# Side-chain replacements in a minibinder against a UPF0102 protein

The binder covers a helix and neighboring strands on UPF0102 protein A3H66_02195, from the Patescibacteria group, a surface that mixes hydrophobic side chains with charged ones, many of them lysines. All structures and binding changes here are computed predictions, not experimental observations.

Target sequence: MSHNQAIGEFGEKLAKNYLIKQGYKIVDLNIKLSHQELDIVARKNGLTVFIEVKTRISQIYGPAEEAFALAKSNRFKRGIEMFIKNNKISADDIRADLIAVDINRLKKTAKIKHFKDIL

The starting binder has an extended loop followed by two helices: VNLSDGEVNSGPGGPPLRELLEAFISEYVRIERHPEAMSPEKRKRKLATAARIIAFLEALLAEPQ

Backbone model:
Amino acid sequence: MSHNQAIGEFGEKLAKNYLIKQGYKIVDLNIKLSHQELDIVARKNGLTVFIEVKTRISQIYGPAEEAFALAKSNRFKRGIEMFIKNNKISADDIRADLIAVDINRLKKTAKIKHFKDIL
Amino acid sequence: VNLSDGEVNSGPGGPPLRELLEAFISEYVRIERHPEAMSPEKRKRKLATAARIIAFLEALLAEPQ
């Protein structure tokens, strides 16, 4: 079913455009590393930044709860570890972020919040 | 975990979905009008992605309030 695919693709496109506007250089998108995935890899100010994108409709809970859950995510951490090993990047030169895309069905709006350095 | 808010979209709730829909339609048209700008495989993929997003946004906008 393409409904979930479209929701995710929409959120990732918004996140990408937001990051570009904020001065990030997009390195890669939707990287598959064995059974792990990384949504966005970008660079800014000498850092390689790994961004997970979470898109949701009419969210009741705030983005902080999602950032907390992501901070505990072994999949995200493992994907980052694989990427930096494969590309010989120092663990001291990385950052992990969350972008939450909240779609409000009633107001017909989409809001982005960017949470930096969540790991 | 220390969290900091980044810059949010314009307005308290972010941009209207209709403005976003118009932006994705514009992207679709631009890709269609410039077939030499990318490989045929990349162009097909980008058009398909834009079309799915457009359909998704149209469905949301069609919902009653």
């Amino acid at each position: 079913m393409s409904h979930n695919q479209a929701i995710g693709e929409f959120g990732e496109k918004l996140a990408k455009n937001y990051l570009i506007k904020q001065g990030y250089k997009i390195v890669d998108l939707n990287i598959k590393l064995s059974h792990q995935e990384l949504d966005i890899v970008a660079r800014k100010n000498g850092l390689t930044v790994f961004i997970e994108v979470k898109t949701r409709i009419s969210q009741i809970y705030g983005p902080a709860e999602e950032a907390f859950a992501l901070a505990k995510s072994n999949r995200f951490k493992r994907g980052i570890e694989m990427f930096i090993k494969n590309n010989k990047i120092s663990a001291d030169d990385i950052r992990a972020d969350l972008i939450a895309v909240d779609i409000n069905r009633l107001k017909k709006t989409a809001k982005i919040k960017h949470f930096k350095d969540i790991l | 975990v220390n969290l900091s808010d980044g810059e949010v979209n314009s307005g308290p709730g972010g941009p209207p979905l209709r403005e976003l829909l118009e932006a994705f339609i514009s992207e679709y048209v631009r890709i269609e009008r410039h077939p030499e700008a990318m490989s045929p495989e990349k162009r097909k993929r980008k058009l398909a992605t834009a079309a799915r997003i457009i359909a998704f946004l149209e469905a949301l906008l069609a919902e009653p309030q």

Each mutant is compared with the baseline, the best design so far.

## Glycine 13 to tryptophan

Q: The backbone of binder Gly13 hydrogen-bonds to target Thr109. How does tryptophan fare in this loop?

A: Predicted affinity decreases. Trp13 touches target Asn104, Lys107 and Thr109, but hydrogen bonds to target Thr109, Lys111 and Tyr18 disappear. The loop may need glycine's flexibility.

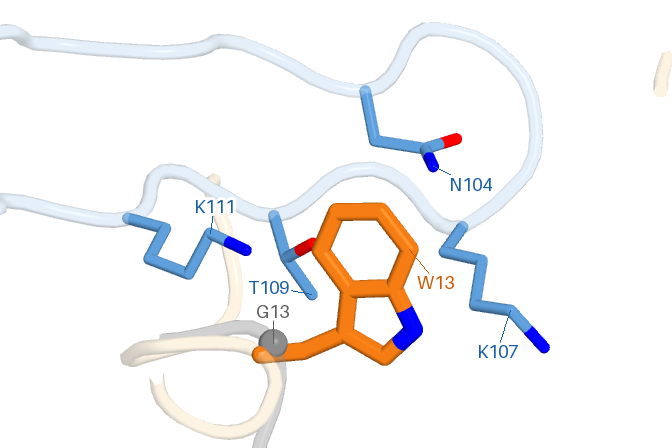
Glycine 13 (gray) to tryptophan (orange), with target Asn104, Lys107, Thr109 and Lys111 in blue. Dashes in these pictures mark polar contacts in a single prediction; the text counts only contacts that most of the models share.

## Leucine 60 to glutamate

Q: In the binder's second helix, Leu60 hydrogen-bonds through its backbone to target Lys108. What does glutamate do?

A: The mutant ranks lower. Glu60 keeps that bond and forms a salt bridge with target Arg105, but binder Glu63 loses its own. Trading bridges probably gains little, and hydrogen bonds to target Tyr18 and Lys111 also vanish.

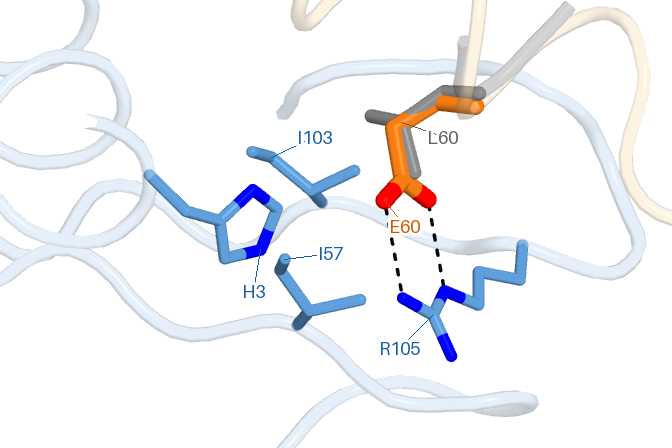
Leucine 60 to glutamate, with target Ile103 and Arg105.

## Leucine 61 to tryptophan

Q: Binder Leu61, late in the second helix, rests against target Lys108. What happens with tryptophan?

A: The calculation strongly disfavors it and cannot place the binder reliably. The large ring may not fit where leucine does.

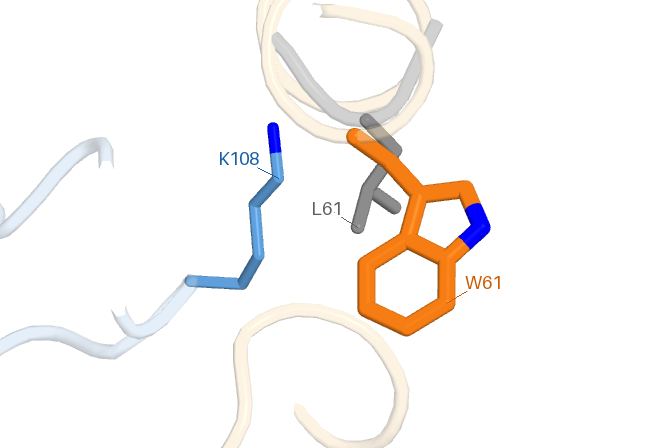
Leucine 61 to tryptophan, with target Lys108.

## Valine 1 to phenylalanine

Q: Val1, at the binder's tip, touches target Ile118. How does phenylalanine compare?

A: Predicted affinity is essentially unchanged, so the baseline stays. Phe1 meets target Phe68 instead, perhaps an even exchange of hydrophobic contacts.

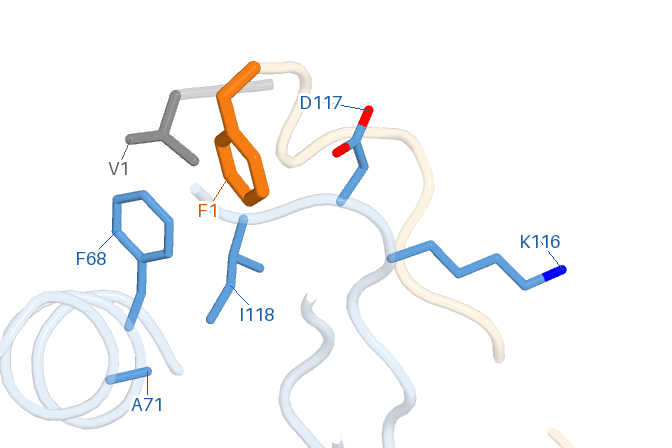
Valine 1 to phenylalanine, with target Phe68 and Ile118.

## Leucine 17 to alanine

Q: Leu17, in the binder's first helix, lies against target Lys108 and Thr109 and shares a backbone hydrogen bond with that lysine. What follows from shortening it to alanine?

A: The modelled interaction gets weaker, and the binding arrangement becomes uncertain. Leucine's side chain probably helps hold the backbones together.

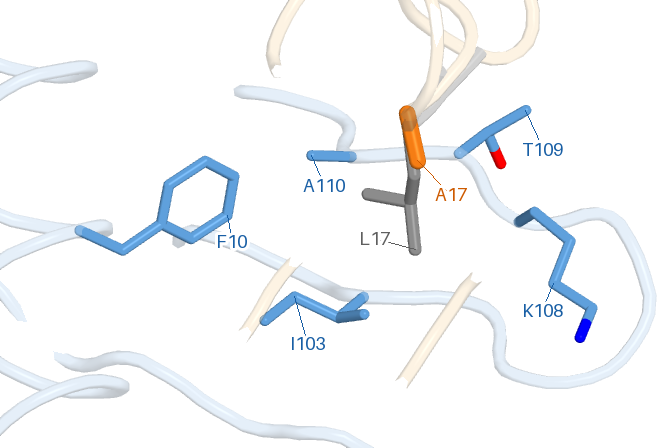
Leucine 17 to alanine, with target Ile103, Lys108 and Thr109.

## Valine 8 to phenylalanine

Q: Val8, in the binder's loop, contacts target Lys113. How does phenylalanine fare?

A: It ranks higher and becomes the baseline. Phe8 only grazes target Asn17, and a hydrogen bond to target Tyr18 is lost, so the contacts do not explain the gain.

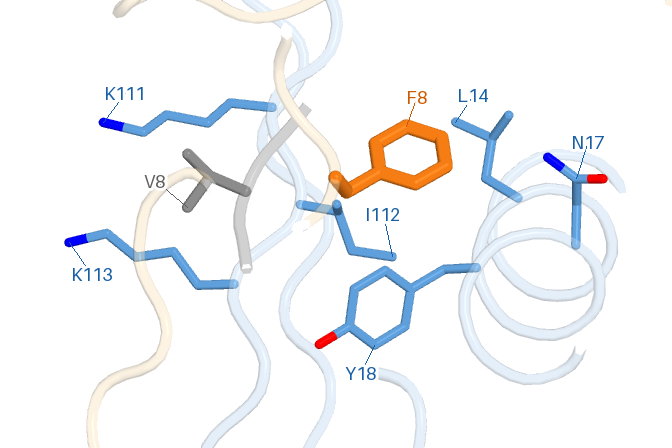
Valine 8 to phenylalanine, with target Asn17, Tyr18 and Lys113.

## Glutamate 7 to glutamine

Q: Binder Glu7, in the loop, now has no consistent target partner. Does neutral glutamine make a difference?

A: The ranking holds about level, and the replacement is not kept. Gln7 also lacks a partner, suggesting that charge matters little here, although binder Pro12 loses its hydrogen bond to target Lys111.

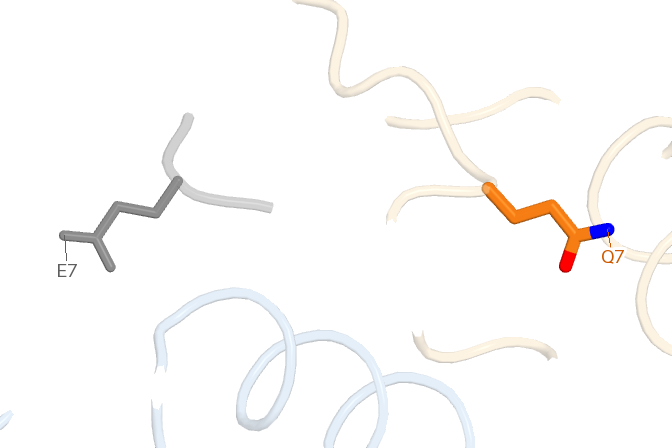
Glutamate 7 to glutamine, with the old binder overlaid on the new pose.

## Valine 1 to tryptophan

Q: In this baseline, the binder's terminal Val1 makes no lasting target contact. What does tryptophan do?

A: The mutant is expected to be a weaker binder. Trp1 reaches target Lys13 and Asn17, while target Leu14 switches from binder Leu20 to Phe24. The ring may disturb how the first helix sits.

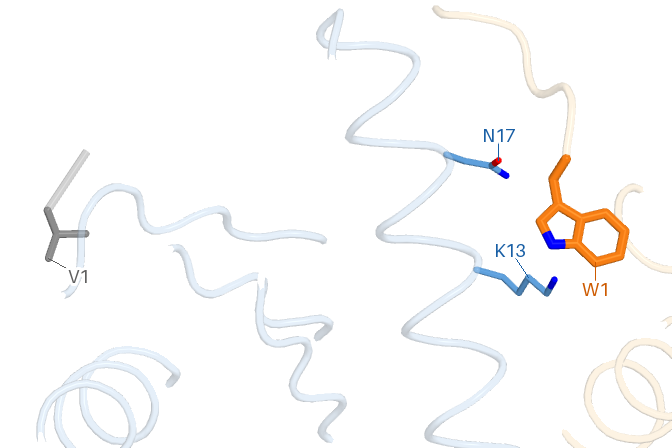
Valine 1 to tryptophan near target Lys13 and Asn17, with the old binder overlaid on the new pose.

## Leucine 61 to aspartate

Q: Binder Leu61 still touches the positively charged target Lys108. What about negatively charged aspartate?

A: Predicted affinity decreases sharply, and no dependable pose emerges. Since tryptophan also fares badly, this position probably needs a moderately sized hydrophobic residue that suits a helix.

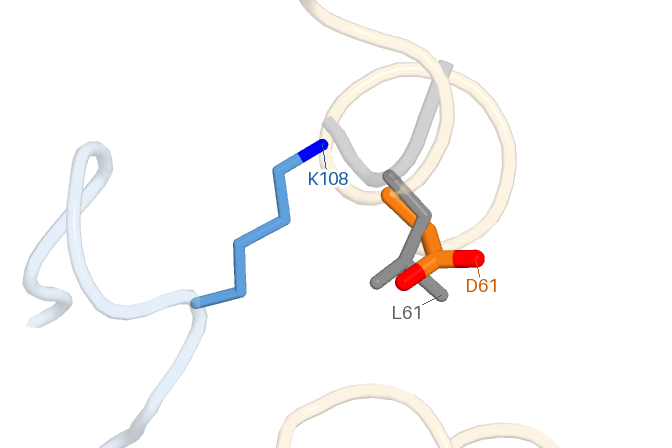
Leucine 61 to aspartate, with target Lys108.

## Asparagine 9 to tryptophan

Q: Asn9, in the binder's loop, currently lacks a stable target contact. How does tryptophan compare?

A: The calculation disfavors it. Trp9 contacts target Leu14, Tyr18 and Ile112, and binder Phe24 also reaches that leucine. These added contacts leave the decline unexplained.

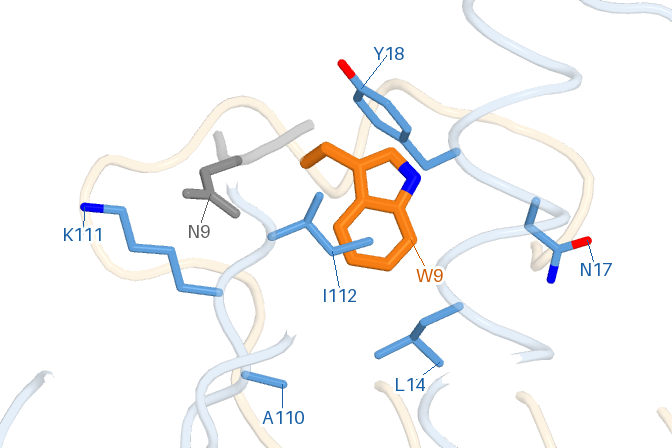
Asparagine 9 to tryptophan, with target Leu14, Tyr18 and Ile112.

## Phenylalanine 56 to leucine

Q: Phe56, in the binder's second helix, touches target Ala6, Ile7, Phe10, Ile57 and Ile103. What happens with the smaller leucine?

A: The modelled interaction gets stronger, and Leu56 joins Phe8 in the baseline. It retains only target Ala6 and Ile7 as partners. Less bulk may let the helices settle together more comfortably, though the contacts alone do not show this.

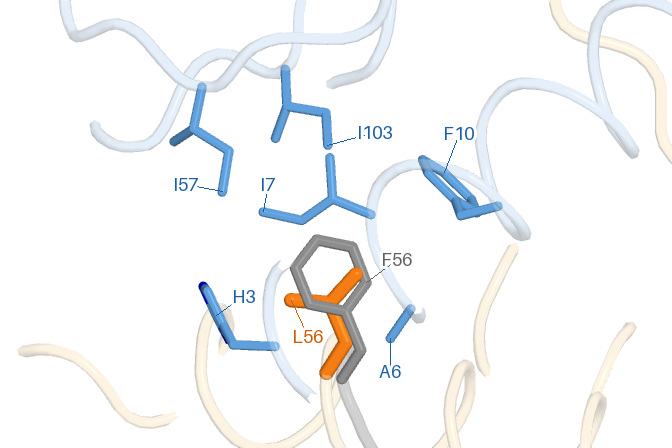
Phenylalanine 56 to leucine, with target Ala6, Ile7, Phe10, Ile57 and Ile103.

## Threonine 49 to histidine

Q: Thr49, in the same binder helix, sits against target Glu9. How does histidine fare?

A: This mutant ranks lower. His49 still touches target Glu9, and the backbone of binder Gly13 gains a hydrogen bond to target Tyr61. Neither accounts for the drop, though the ring might fit less well.

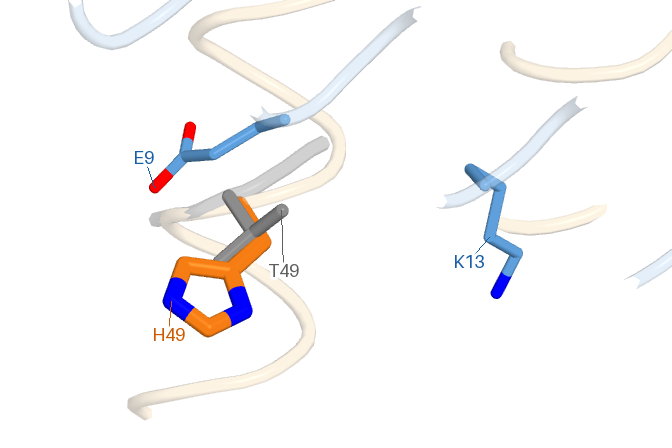
Threonine 49 to histidine, with target Glu9 and Lys13.

## Asparagine 9 to aspartate

Q: Binder Asn9 remains without a regular partner on the target. What does aspartate's charge do?

A: Predicted affinity stays about the same, and asparagine is retained. Asp9 is equally unengaged, which probably explains why this similarly sized residue is tolerated.

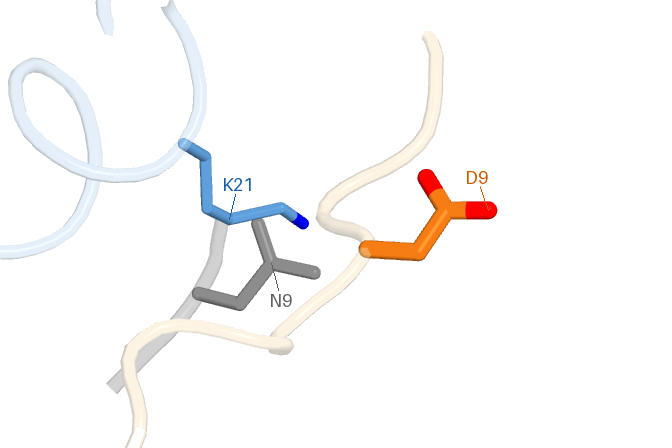
Asparagine 9 to aspartate near target Lys21, with the old binder overlaid on the new pose.

## Leucine 57 to phenylalanine

Q: Leu57, in the binder's second helix, meets target Phe10. What happens when phenylalanine faces that ring?

A: A much weaker binder is expected, with no trustworthy placement on the target. Binder Leu20, Phe24 and Ile53 already surround the ring, perhaps leaving no room for another.

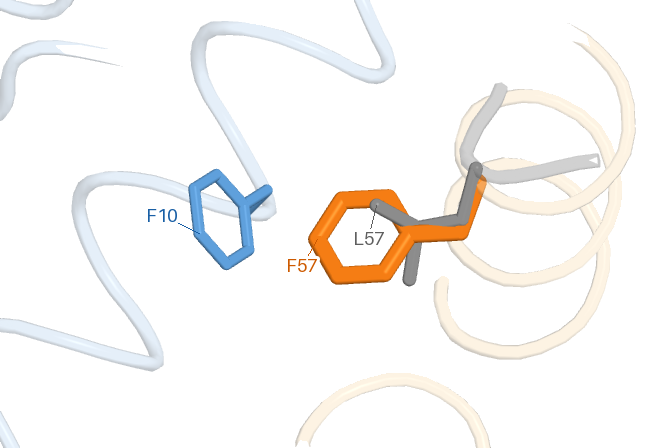
Leucine 57 to phenylalanine, with target Phe10.

## Leucine 17 to tryptophan

Q: Binder Leu17 now touches target Ile103, Lys108 and Thr109, keeping its backbone bond to the lysine. How does tryptophan compare?

A: It ranks far lower, and the complex cannot be modelled with confidence. Together with the alanine result, this suggests a leucine-sized space.

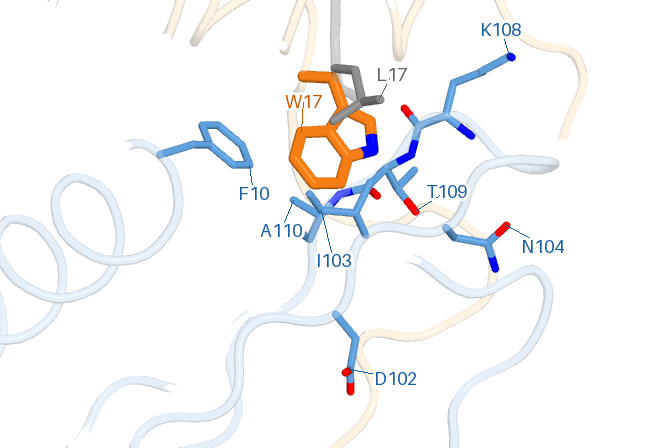
Leucine 17 to tryptophan, overlaid on the earlier pose, with target Ile103, Lys108 and Thr109.

## Lysine 46 to glutamate

Q: Lys46, in the binder's second helix, lies near target Lys13. What does reversing its charge with glutamate do?

A: Predicted affinity increases greatly, and the replacement enters the baseline. Glu46 forms a salt bridge with target Lys13, most likely turning repulsion into attraction.

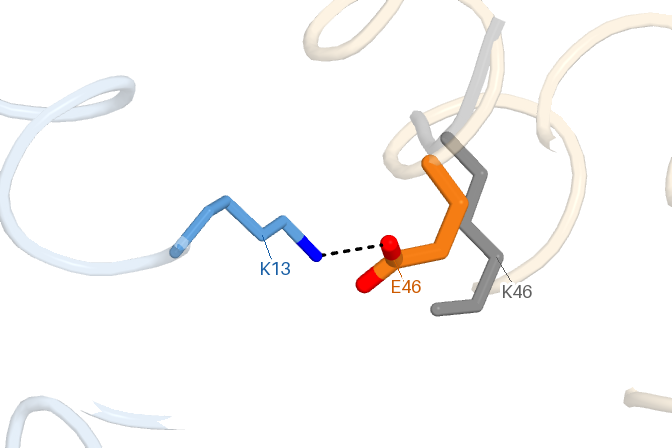
Lysine 46 to glutamate, with target Lys13.

## Glycine 6 to valine

Q: Gly6, in the binder's loop, just brushes target His114. What does valine do?

A: The mutant ranks about the same and is not carried forward. The Val6 backbone hydrogen-bonds to target Lys21, suggesting that this stretch can change partners at little cost.

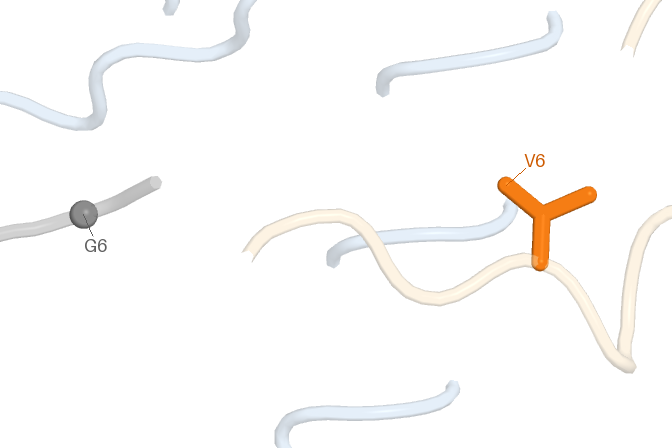
Glycine 6 to valine, with the old binder overlaid on the new pose.

## The resulting design and what the target wants

The best design combines valine 8 to phenylalanine, phenylalanine 56 to leucine and lysine 46 to glutamate. It ranks far higher than the start and has a confidently predicted interface.

Final sequence: VNLSDGEFNSGPGGPPLRELLEAFISEYVRIERHPEAMSPEKRKRELATAARIIALLEALLAEPQ

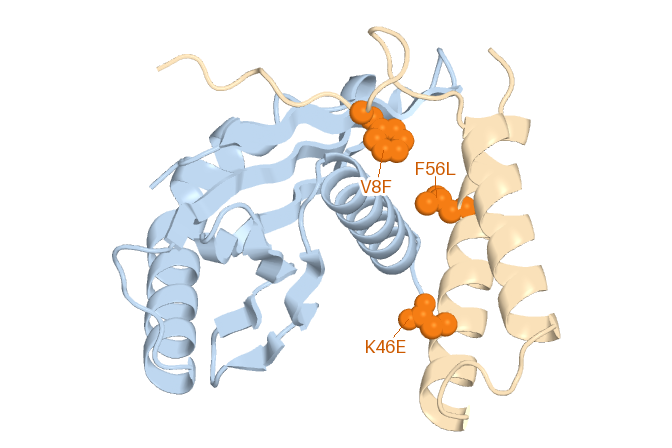
The final complex, with the target pale blue, the binder pale orange and its changed side chains as orange spheres.

The predictions favor a hydrophobic cluster of binder Leu20, Phe24, Ile53 and Leu57 around target Phe10, with binder Leu56 against target Ala6 and Ile7. Complementary charges border it: binder Glu46, Arg52 and Glu63 pair with target Lys13, Glu9 and Arg105, respectively.

Along the target's strand, the modelled interface uses backbone hydrogen bonds from binder Gly13, Pro15 and Leu17. Phenylalanine is favored over valine at binder position 8, where it ends up against target Asn17 and Ile112, while positions 6, 7 and 9 tolerate the modest changes tried.

In the binder, the calculations favor keeping leucine at 17, 57, 60 and 61 and threonine at 49. They disfavor a positive charge facing target Lys13, and tryptophan everywhere it is tried, even where it adds contacts.